# Fitting an antibody to PqqD, mutation by mutation

This site on coenzyme PQQ synthesis protein D (PqqD) from Desulfofustis posed a mixed chemical problem. Its helices set leucines beside charged side chains, while neighboring strands and a loop mingled polar and hydrophobic groups. An antibody Fv had to cover the greasy surface without leaving buried charges unpaired.

Every structure and binding outcome here was computed, and none was measured.

Target sequence: MKNTAVPVVNPDYLVEQFDNEVVLFSLNGAEVVALNQTAHLVWRLCHEDLTVQEMIDLLSDTYPGQAEEIRADVLAALEKMAEHGIIELSDGS

Starting antibody: VH: EVQLVESGGGLVQPGGSLRLSCAASGFDLRLFDTHWVRQAPGKGLEWVAVVGPGISITNYADSVKGRFTISADTSKNTAYLQMNSLRAEDTAVYYCSRTDFDSFTGLAYWGQGTLVTVSS VL: DIQMTQSPSSLSASVGDRVTITCRASQDIGNALAWYQQKPGKAPKLLIYSATSLQSGVPSRFSGSRSGTDFTLTISSLQPEDFATYYCQQYVSISTPWTFGQGTKVEIK

The predicted pose of the binder on its target:
């Protein structure tokens, strides 16, 4: 996954809180996807026209004690969300 | 260090309008929901509104719905509460607040509050 | 809206006493409940989140518990700095309003 890619959210998903979890529902009701804390933060940032690298930098600045793990966690979250169709990746320039 | 600083409070007549600001520092407003909570003199806490910037989440207490509008300007790292058609019962200290890790851990960070007085 | 009924509205206690404050939700909220402490002229301070989890920096004499829709804040041995007003608050859903209990003032006897 390129650091210059710009994830774009699929507007066909709605967000809700359920039992202290963030859950995305597809509009047709076919899919329900639970997001862990990192995936939730990444999903929020996907609304902001940020590159993958910019997301990693922002989260590393916010959680400096976890900076080493953040890249891997962000990439894993984006891959999972793309697999479910929650986001699409586009190459930003 | 995480800080929230409210401003814009003051004296206003019934039916008037006021805009409160919540300037955030030490974190990016895009990552968290911003809440407003108010407290009338000598009374308890009342939750007022929430905004989730970028994700288009807003919600309001029934007591202010239709009169108050919450918003955020992420380029200024600042949230706002536009208060219209103000009433005497809106007199309160207004706090802005944020959760610690996500919106599901309670309100861990609070500003100092700004006083709104609605009086003729 | 989910109503949070807090009791008692006030209590008097001595340093060293065990203090119990209760909060009842009008419907099931799971563990989505927080407890706050507030001193005069100050913003509230988060003590407990998720019904039982102690916020960082909060003394271990504070604890929370849940039985169905009944929630309890316990101070095991009251200290002089614990004289304050305490609030419970539900945050079960982002699509519905959050609500506080009415508050419990803990006063020195």
């Amino acid at each position: 996954m390129k650091n210059t890619a710009v994830p774009v959210v699929n507007p066909d998903y709605l967000v809700e809180q359920f039992d202290n979890e963030v859950v995305l529902f597809s509009l047709n009701g076919a899919e329900v996807v639970a997001l862990n804390q990192t995936a939730h933060l990444v999903w929020r940032l996907c609304h902001e026209d940020l590159t993958v690298q910019e997301m990693i930098d922002l989260l590393s600045d916010t959680y400096p004690g976890q900076a080493e793990e953040i890249r891997a966690d962000v990439l894993a979250a984006l891959e999972k969300m793309a697999e479910h169709g929650i986001i699409e990746l586009s190459d930003g320039s | 260090e995480v800080q929230l600083v409210e401003s814009g409070g003051g004296l206003v007549q019934p039916g008037g309008s006021l805009r409160l600001s919540c300037a955030a520092s030490g974190f990016d407003l895009r990552l968290f929901d911003t809440h407003w909570v108010r407290q009338a003199p000598g009374k308890g806490l009342e939750w007022v509104a929430v905004v989730g910037p970028g994700i288009s989440i807003t919600n309001y207490a029934d007591s202010v719905k239709g009169r108050f509008t919450i918003s955020a300007d992420t380029s200024k790292n600042t949230a706002y509460l536009q208060m219209n058609s103000l009433r005497a019962e809106d007199t309160a200290v207004y706090y802005c607040s944020r959760t610690d890790f996500d919106s599901f851990t309670g309100l861990a960070y609070w500003g100092q509050g700004t006083l709104v007085t609605v009086s003729s | 809206d989910i109503q949070m009924t807090q009791s008692p509205s006030s209590l008097s206690a001595s340093v060293g006493d065990r203090v119990t404050i209760t909060c009842r939700a009008s419907q099931d909220i799971g563990n989505a409940l927080a407890w706050y402490q507030q001193k005069p002229g100050k913003a509230p301070k988060l003590l407990i989140y998720s019904a039982t989890s102690l916020q960082s920096g909060v003394p271990s004499r504070f604890s929370g518990s849940r039985s169905g829709t009944d929630f309890t804040l316990t101070i095991s041995s009251l200290q002089p700095e614990d004289f304050a007003t305490y609030y419970c608050q539900q945050y079960v859903s982002i699509s519905t309003p959050w609500t506080f209990g009415q508050g419990t003032k803990v006063e020195i006897k």

Numbering runs sequentially along each chain. Antibody residues are marked heavy or light, and unmarked residues belong to PqqD. Each step was compared with the baseline, the best design so far.

## Step 1: heavy R30→W/I55→R/D102→N and light V92→N

Heavy R30 lay against E48, heavy I55 covered W43, R44 and H47, and heavy D102 grazed Q37 and H40. Light V92 made a backbone hydrogen bond to Q17. Replacing all four was predicted to weaken binding greatly. No reliable pose emerged, so contacts could not explain why.

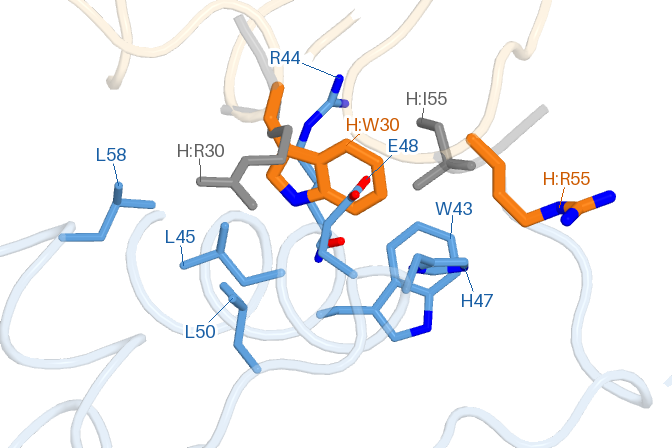
Heavy I55→R/R30→W overlaid on the earlier pose near W43, R44, H47 and E48, with old side chains gray, new ones orange and target residues blue. Only one of the repeated predictions is pictured each time, with dashes for its possible hydrogen bonds; the text counts only contacts that most of the models share.

## Step 2: heavy R30→K/I55→Q

Lysine kept the positive charge beside E48, while glutamine replaced the isoleucine covering W43, R44 and H47. Predicted affinity hardly moved, and the baseline stayed. Heavy K30 additionally reached L50 and L58, whereas heavy Q55 found no stable partner, so gains and losses may have cancelled.

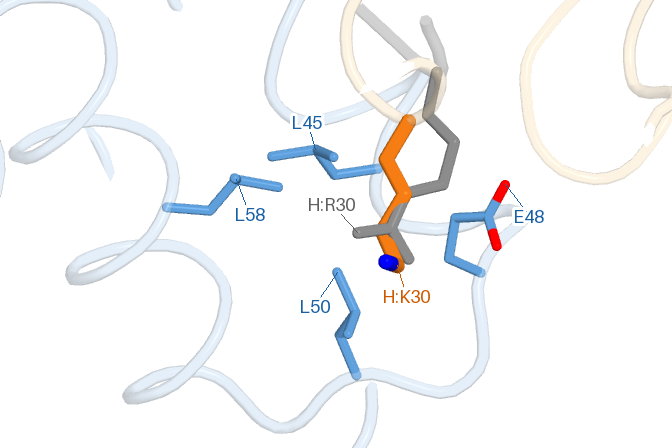
Heavy R30→K with L45, E48, L50 and L58.

## Step 3: heavy I57→L and light I94→W

Both isoleucines touched V15, and light I94 also met E16. The pair was expected to enhance affinity and was carried forward. Light W94 spread across V15, E16, Q17, V22 and H40, hydrogen-bonding to E16 and Q17, while heavy L57 made no lasting contact. The broad indole ring probably supplied the gain, though it was not tested alone.

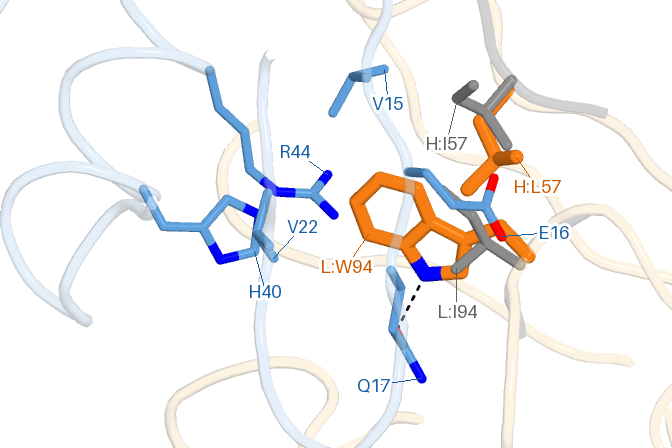
Light I94→W and heavy I57→L with V15, E16, Q17, V22 and H40.

## Step 4: heavy F32→Y/G54→T/F104→I and light G30→K

Heavy F32 rested on T62, and heavy F104 on N20, E21 and V22. Heavy G54 skimmed H47 and E48, as light G30 did D19. The variant was predicted to bind more weakly and was dropped. Heavy Y32 hydrogen-bonded to Y63 and both glycine replacements made closer contact, but heavy I104 exchanged E21 and V22 for Q17. Losing that ring may have outweighed the additions.

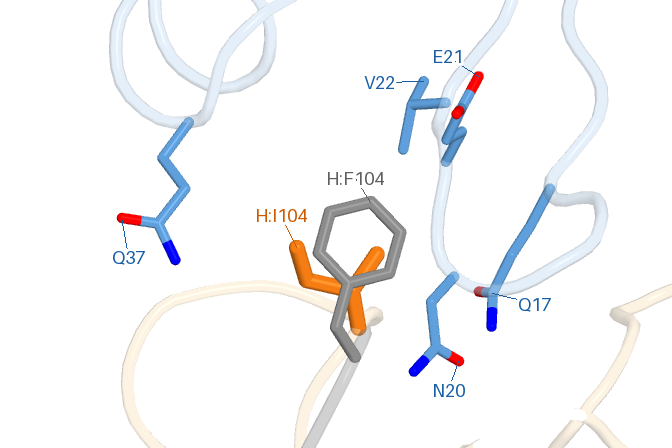
Heavy F104→I with Q17, N20, E21 and V22.

## Step 5: heavy R30→Y/P53→S and light Y91→Q/W94→I

Heavy R30 contacted E48, which heavy P53 only brushed. Light Y91 bonded to Q17 through its backbone, and light W94 covered the patch around V22. A large predicted loss followed, with no dependable pose. Removing the tryptophan probably contributed, but the starting antibody had docked with isoleucine there, implicating the other mutations too.

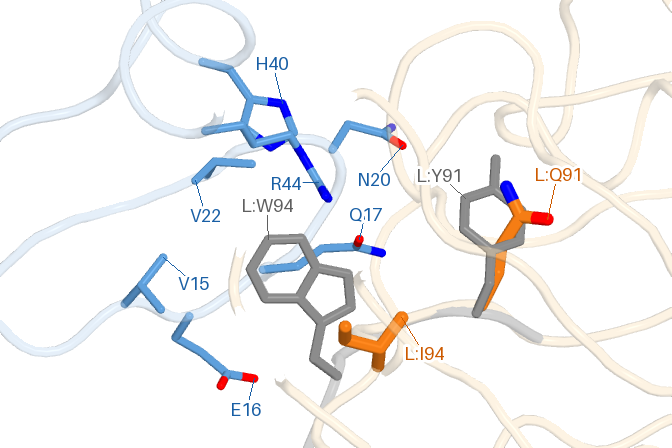
Light W94→I/Y91→Q overlaid on the earlier pose near V15, Q17, V22 and H40.

## Step 6: light G30→Q/Y91→F

Light G30 grazed D19, and light Y91 held its backbone bond to Q17. Expected affinity was essentially unchanged, so neither mutation was kept. Light Q30 found no steady partner, while light F91 preserved the bond, suggesting that the tyrosine hydroxyl was dispensable.

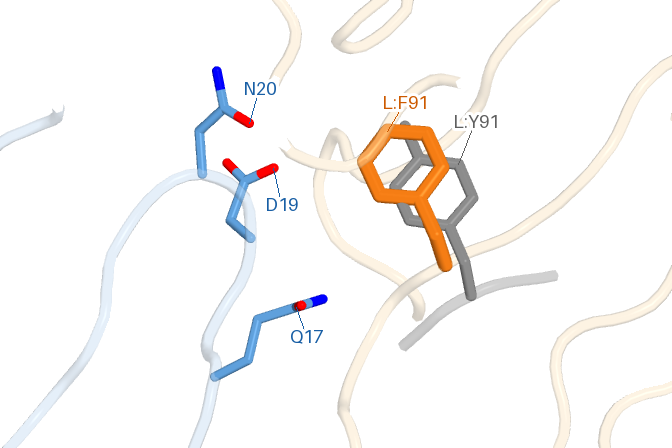
Light Y91→F with Q17, D19 and N20.

## Step 7: heavy G54→S/F101→I/D102→G and light I29→H

Heavy F101 leaned on Q37 and Y63. The others made glancing contacts: heavy G54 with H47 and E48, heavy D102 with Q37 and H40, and light I29 with D19. Together the mutations were predicted to strengthen binding, and they entered the baseline. Heavy S54 hydrogen-bonded to E48, heavy I101 retained Q37, and the other two stayed peripheral. Pairing a small hydroxyl with a carboxylate plausibly helped, although its effect was not isolated.

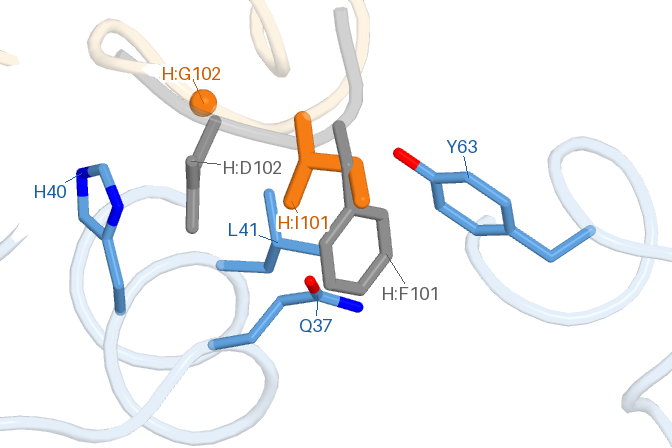
Heavy F101→I/D102→G with Q37, H40, L41 and Y63.

## Step 8: heavy P53→V/T99→N

Neither original residue touched PqqD consistently in this baseline. The variant was predicted to bind more tightly and became the new baseline. Heavy V53 only brushed E48 and heavy N99 had no stable partner, so their contacts did not explain the gain. Elsewhere, light V92 gained F18 and light Y91 lost its bond to Q17, perhaps because the loops settled differently.

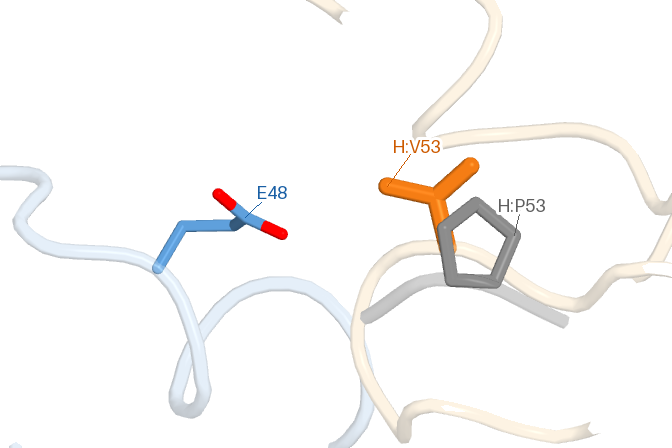
Heavy P53→V with E48.

## Step 9: light V92→R/S93→N

Light V92 sat against F18 and made backbone hydrogen bonds to Q17 and D19, while light S93 skimmed Q17. Changing both was expected to reduce affinity, and the baseline stood. Light N93 pressed closer to Q17, but light R92 kept only faint contacts, and light N31 and A32 lost their bonds to D19. Compact valine may have positioned this backbone better than arginine could.

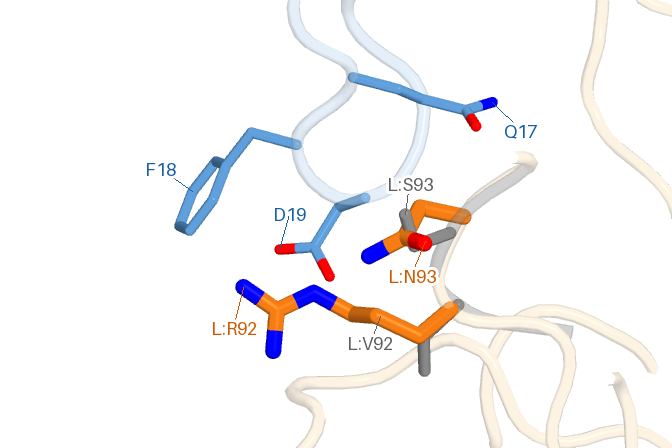
Light V92→R/S93→N with Q17, F18 and D19.

## Step 10: heavy L31→K/I55→L

Heavy L31 nestled among L45, L58, L59 and T62, and heavy I55 lay over W43, R44 and H47. The predicted loss was large, and both mutations were discarded. The antibody adopted a different pose, with heavy K31 barely reaching H47 and E48 and heavy L55 disengaged. The cost of burying a charge among leucines was a likely cause, though altered branching at heavy 55 could also have mattered.

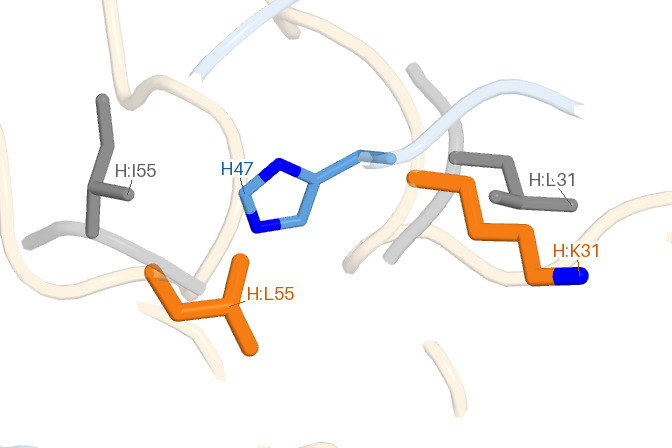
Heavy L31→K/I55→L near H47, with the old antibody overlaid on the new pose.

## Step 11: heavy F104→T and light N31→I

Heavy F104 covered D19 and N20, and light N31 made a backbone bond to D19. These mutations were predicted to weaken binding and were not kept. Light I31 preserved its bond, but heavy T104 reached only N20. As in step 4, a smaller side chain may have covered this loop less effectively.

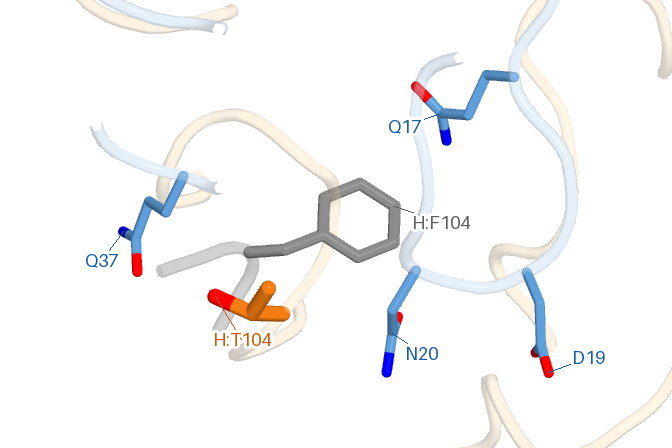
Heavy F104→T with Q17, D19, N20 and Q37.

## Step 12: heavy R30→Y and light G30→Y

Heavy R30 adjoined E48, while light G30 brushed F18 and D19. With two tyrosines, the antibody was predicted to bind far more weakly, so the baseline remained. The pose changed, taking heavy Y30 to Q17 and light Y30 to L50, E54 and L58. Either ring might have favored this rearrangement, although every variant with an aromatic at heavy 30 had fared poorly.

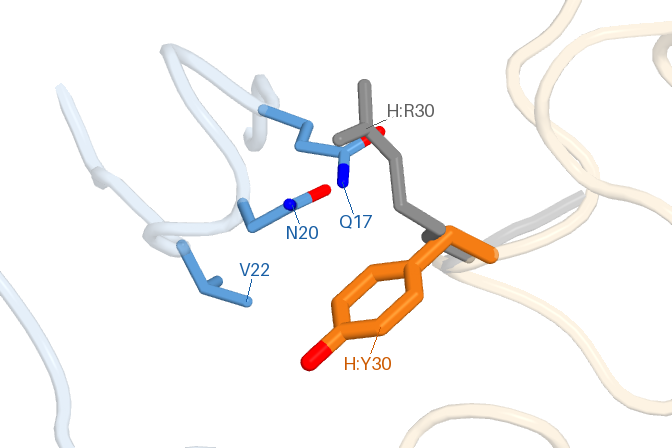
Heavy R30→Y near Q17, N20 and V22, with the old antibody overlaid on the new pose.

## Step 13: heavy I101→Q and light V92→S

Heavy I101 by now contacted H40, L41 and R44, and light V92 engaged Q17, F18 and D19. The polar replacements brought a predicted loss and were set aside. Both made only marginal contacts, and heavy D100 lost its hydrogen bond to Y63. Reduced hydrophobic packing at either position could have been responsible.

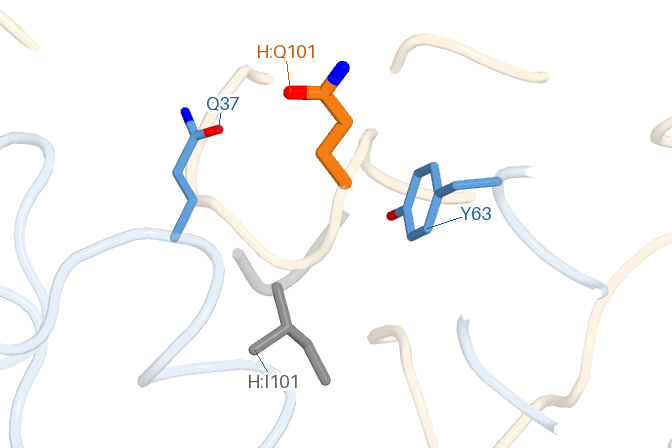
Heavy I101→Q near Q37 and Y63, with the old antibody overlaid on the new pose.

## Step 14: light V92→S/S93→H

Light V92 held the stretch from Q17 to D19, which light S93 scarcely reached. This pair was expected to reduce affinity and was dropped. Light H93 bonded to the Q17 backbone and met F18, yet light S92 lost valine's bonds and packing. The neighbor's new contacts apparently could not compensate.

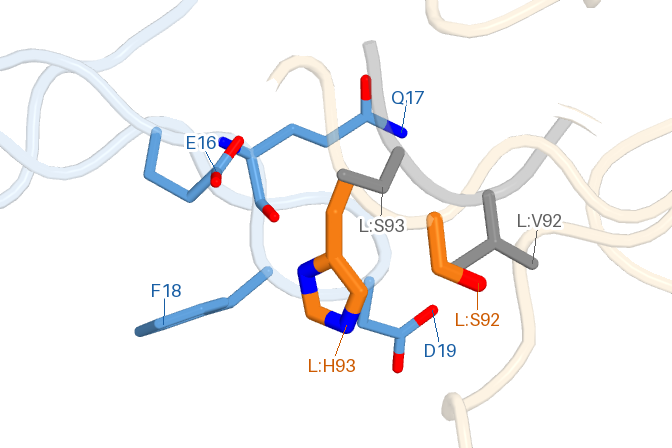
Light V92→S/S93→H with E16, Q17, F18 and D19.

## Step 15: heavy D33→E/G52→Q

Heavy D33 formed a salt bridge with R44, which heavy G52 lightly touched. Lengthening both was predicted to weaken binding sharply, leaving the baseline in place. Heavy Q52 hydrogen-bonded to R44, but heavy E33 lost the bridge despite keeping its charge. Glutamate may have been too long, or glutamine may have crowded it out.

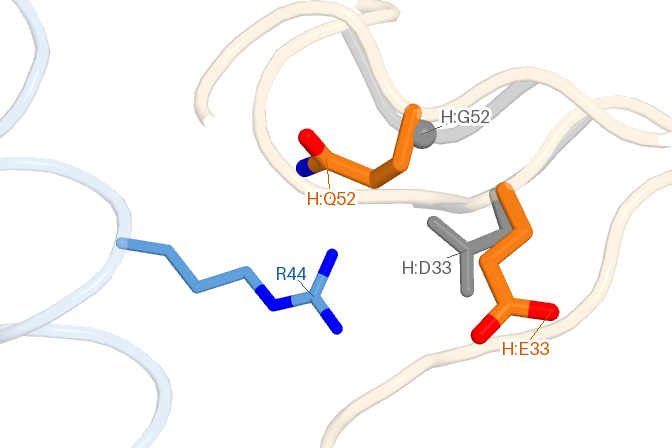
Heavy G52→Q/D33→E with R44.

## Step 16: heavy S103→H and light N31→R

Heavy S103 grazed Q37, and light N31 bonded to D19 through its backbone. The result was a predicted loss, and neither mutation was retained. Light R31 kept that bond, while heavy H103 had no steady partner. Heavy F104 lost D19 and light W94 lost its backbone bond to Q17, suggesting that the added bulk disturbed nearby contacts.

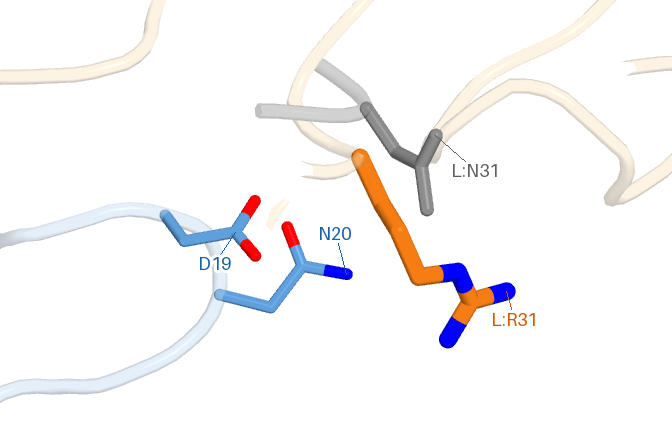
Light N31→R with D19 and N20.

## The resulting antibody

The best design came from step 8, carrying heavy P53→V/G54→S/I57→L/T99→N/F101→I/D102→G and light I29→H/I94→W. It was predicted to bind far more tightly than the starting antibody, with a confidently modelled interface.

Final sequence: VH: EVQLVESGGGLVQPGGSLRLSCAASGFDLRLFDTHWVRQAPGKGLEWVAVVGVSISLTNYADSVKGRFTISADTSKNTAYLQMNSLRAEDTAVYYCSRNDIGSFTGLAYWGQGTLVTVSS VL: DIQMTQSPSSLSASVGDRVTITCRASQDHGNALAWYQQKPGKAPKLLIYSATSLQSGVPSRFSGSRSGTDFTLTISSLQPEDFATYYCQQYVSWSTPWTFGQGTKVEIK

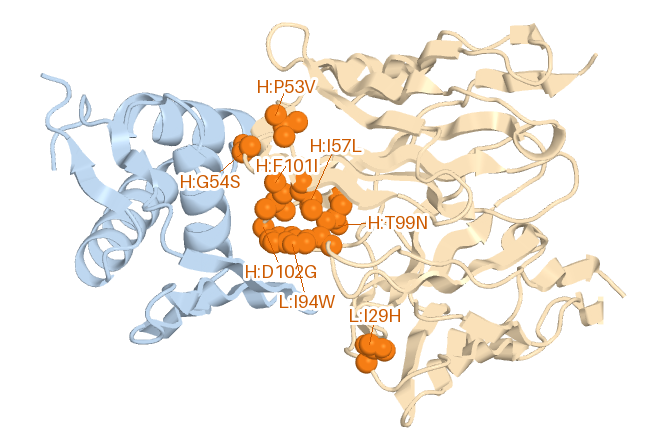
The final complex, with PqqD pale blue, the antibody pale orange and mutated side chains as orange spheres.

## What PqqD wanted from a binder

On the helices, the predictions favored aliphatic side chains: heavy L31 in the leucine patch, heavy I55 against W43 and H47, and heavy I101 against H40 and L41. Short polar partners complemented them, with heavy D33 bridging to R44, heavy S54 bonding to E48 and heavy D100 to Y63.

On the strands and loop, they favored broad aromatics at light 94 and heavy 104, plus compact valine at light 92, amid backbone hydrogen bonds to Q17 and D19.

Because mutations always came in groups, the warnings remained inferences. The predictions disfavored a charge at heavy 31, aromatics at heavy 30, smaller residues at heavy 104, polar replacements at light 92 or heavy 101, and longer side chains around the salt bridge to R44.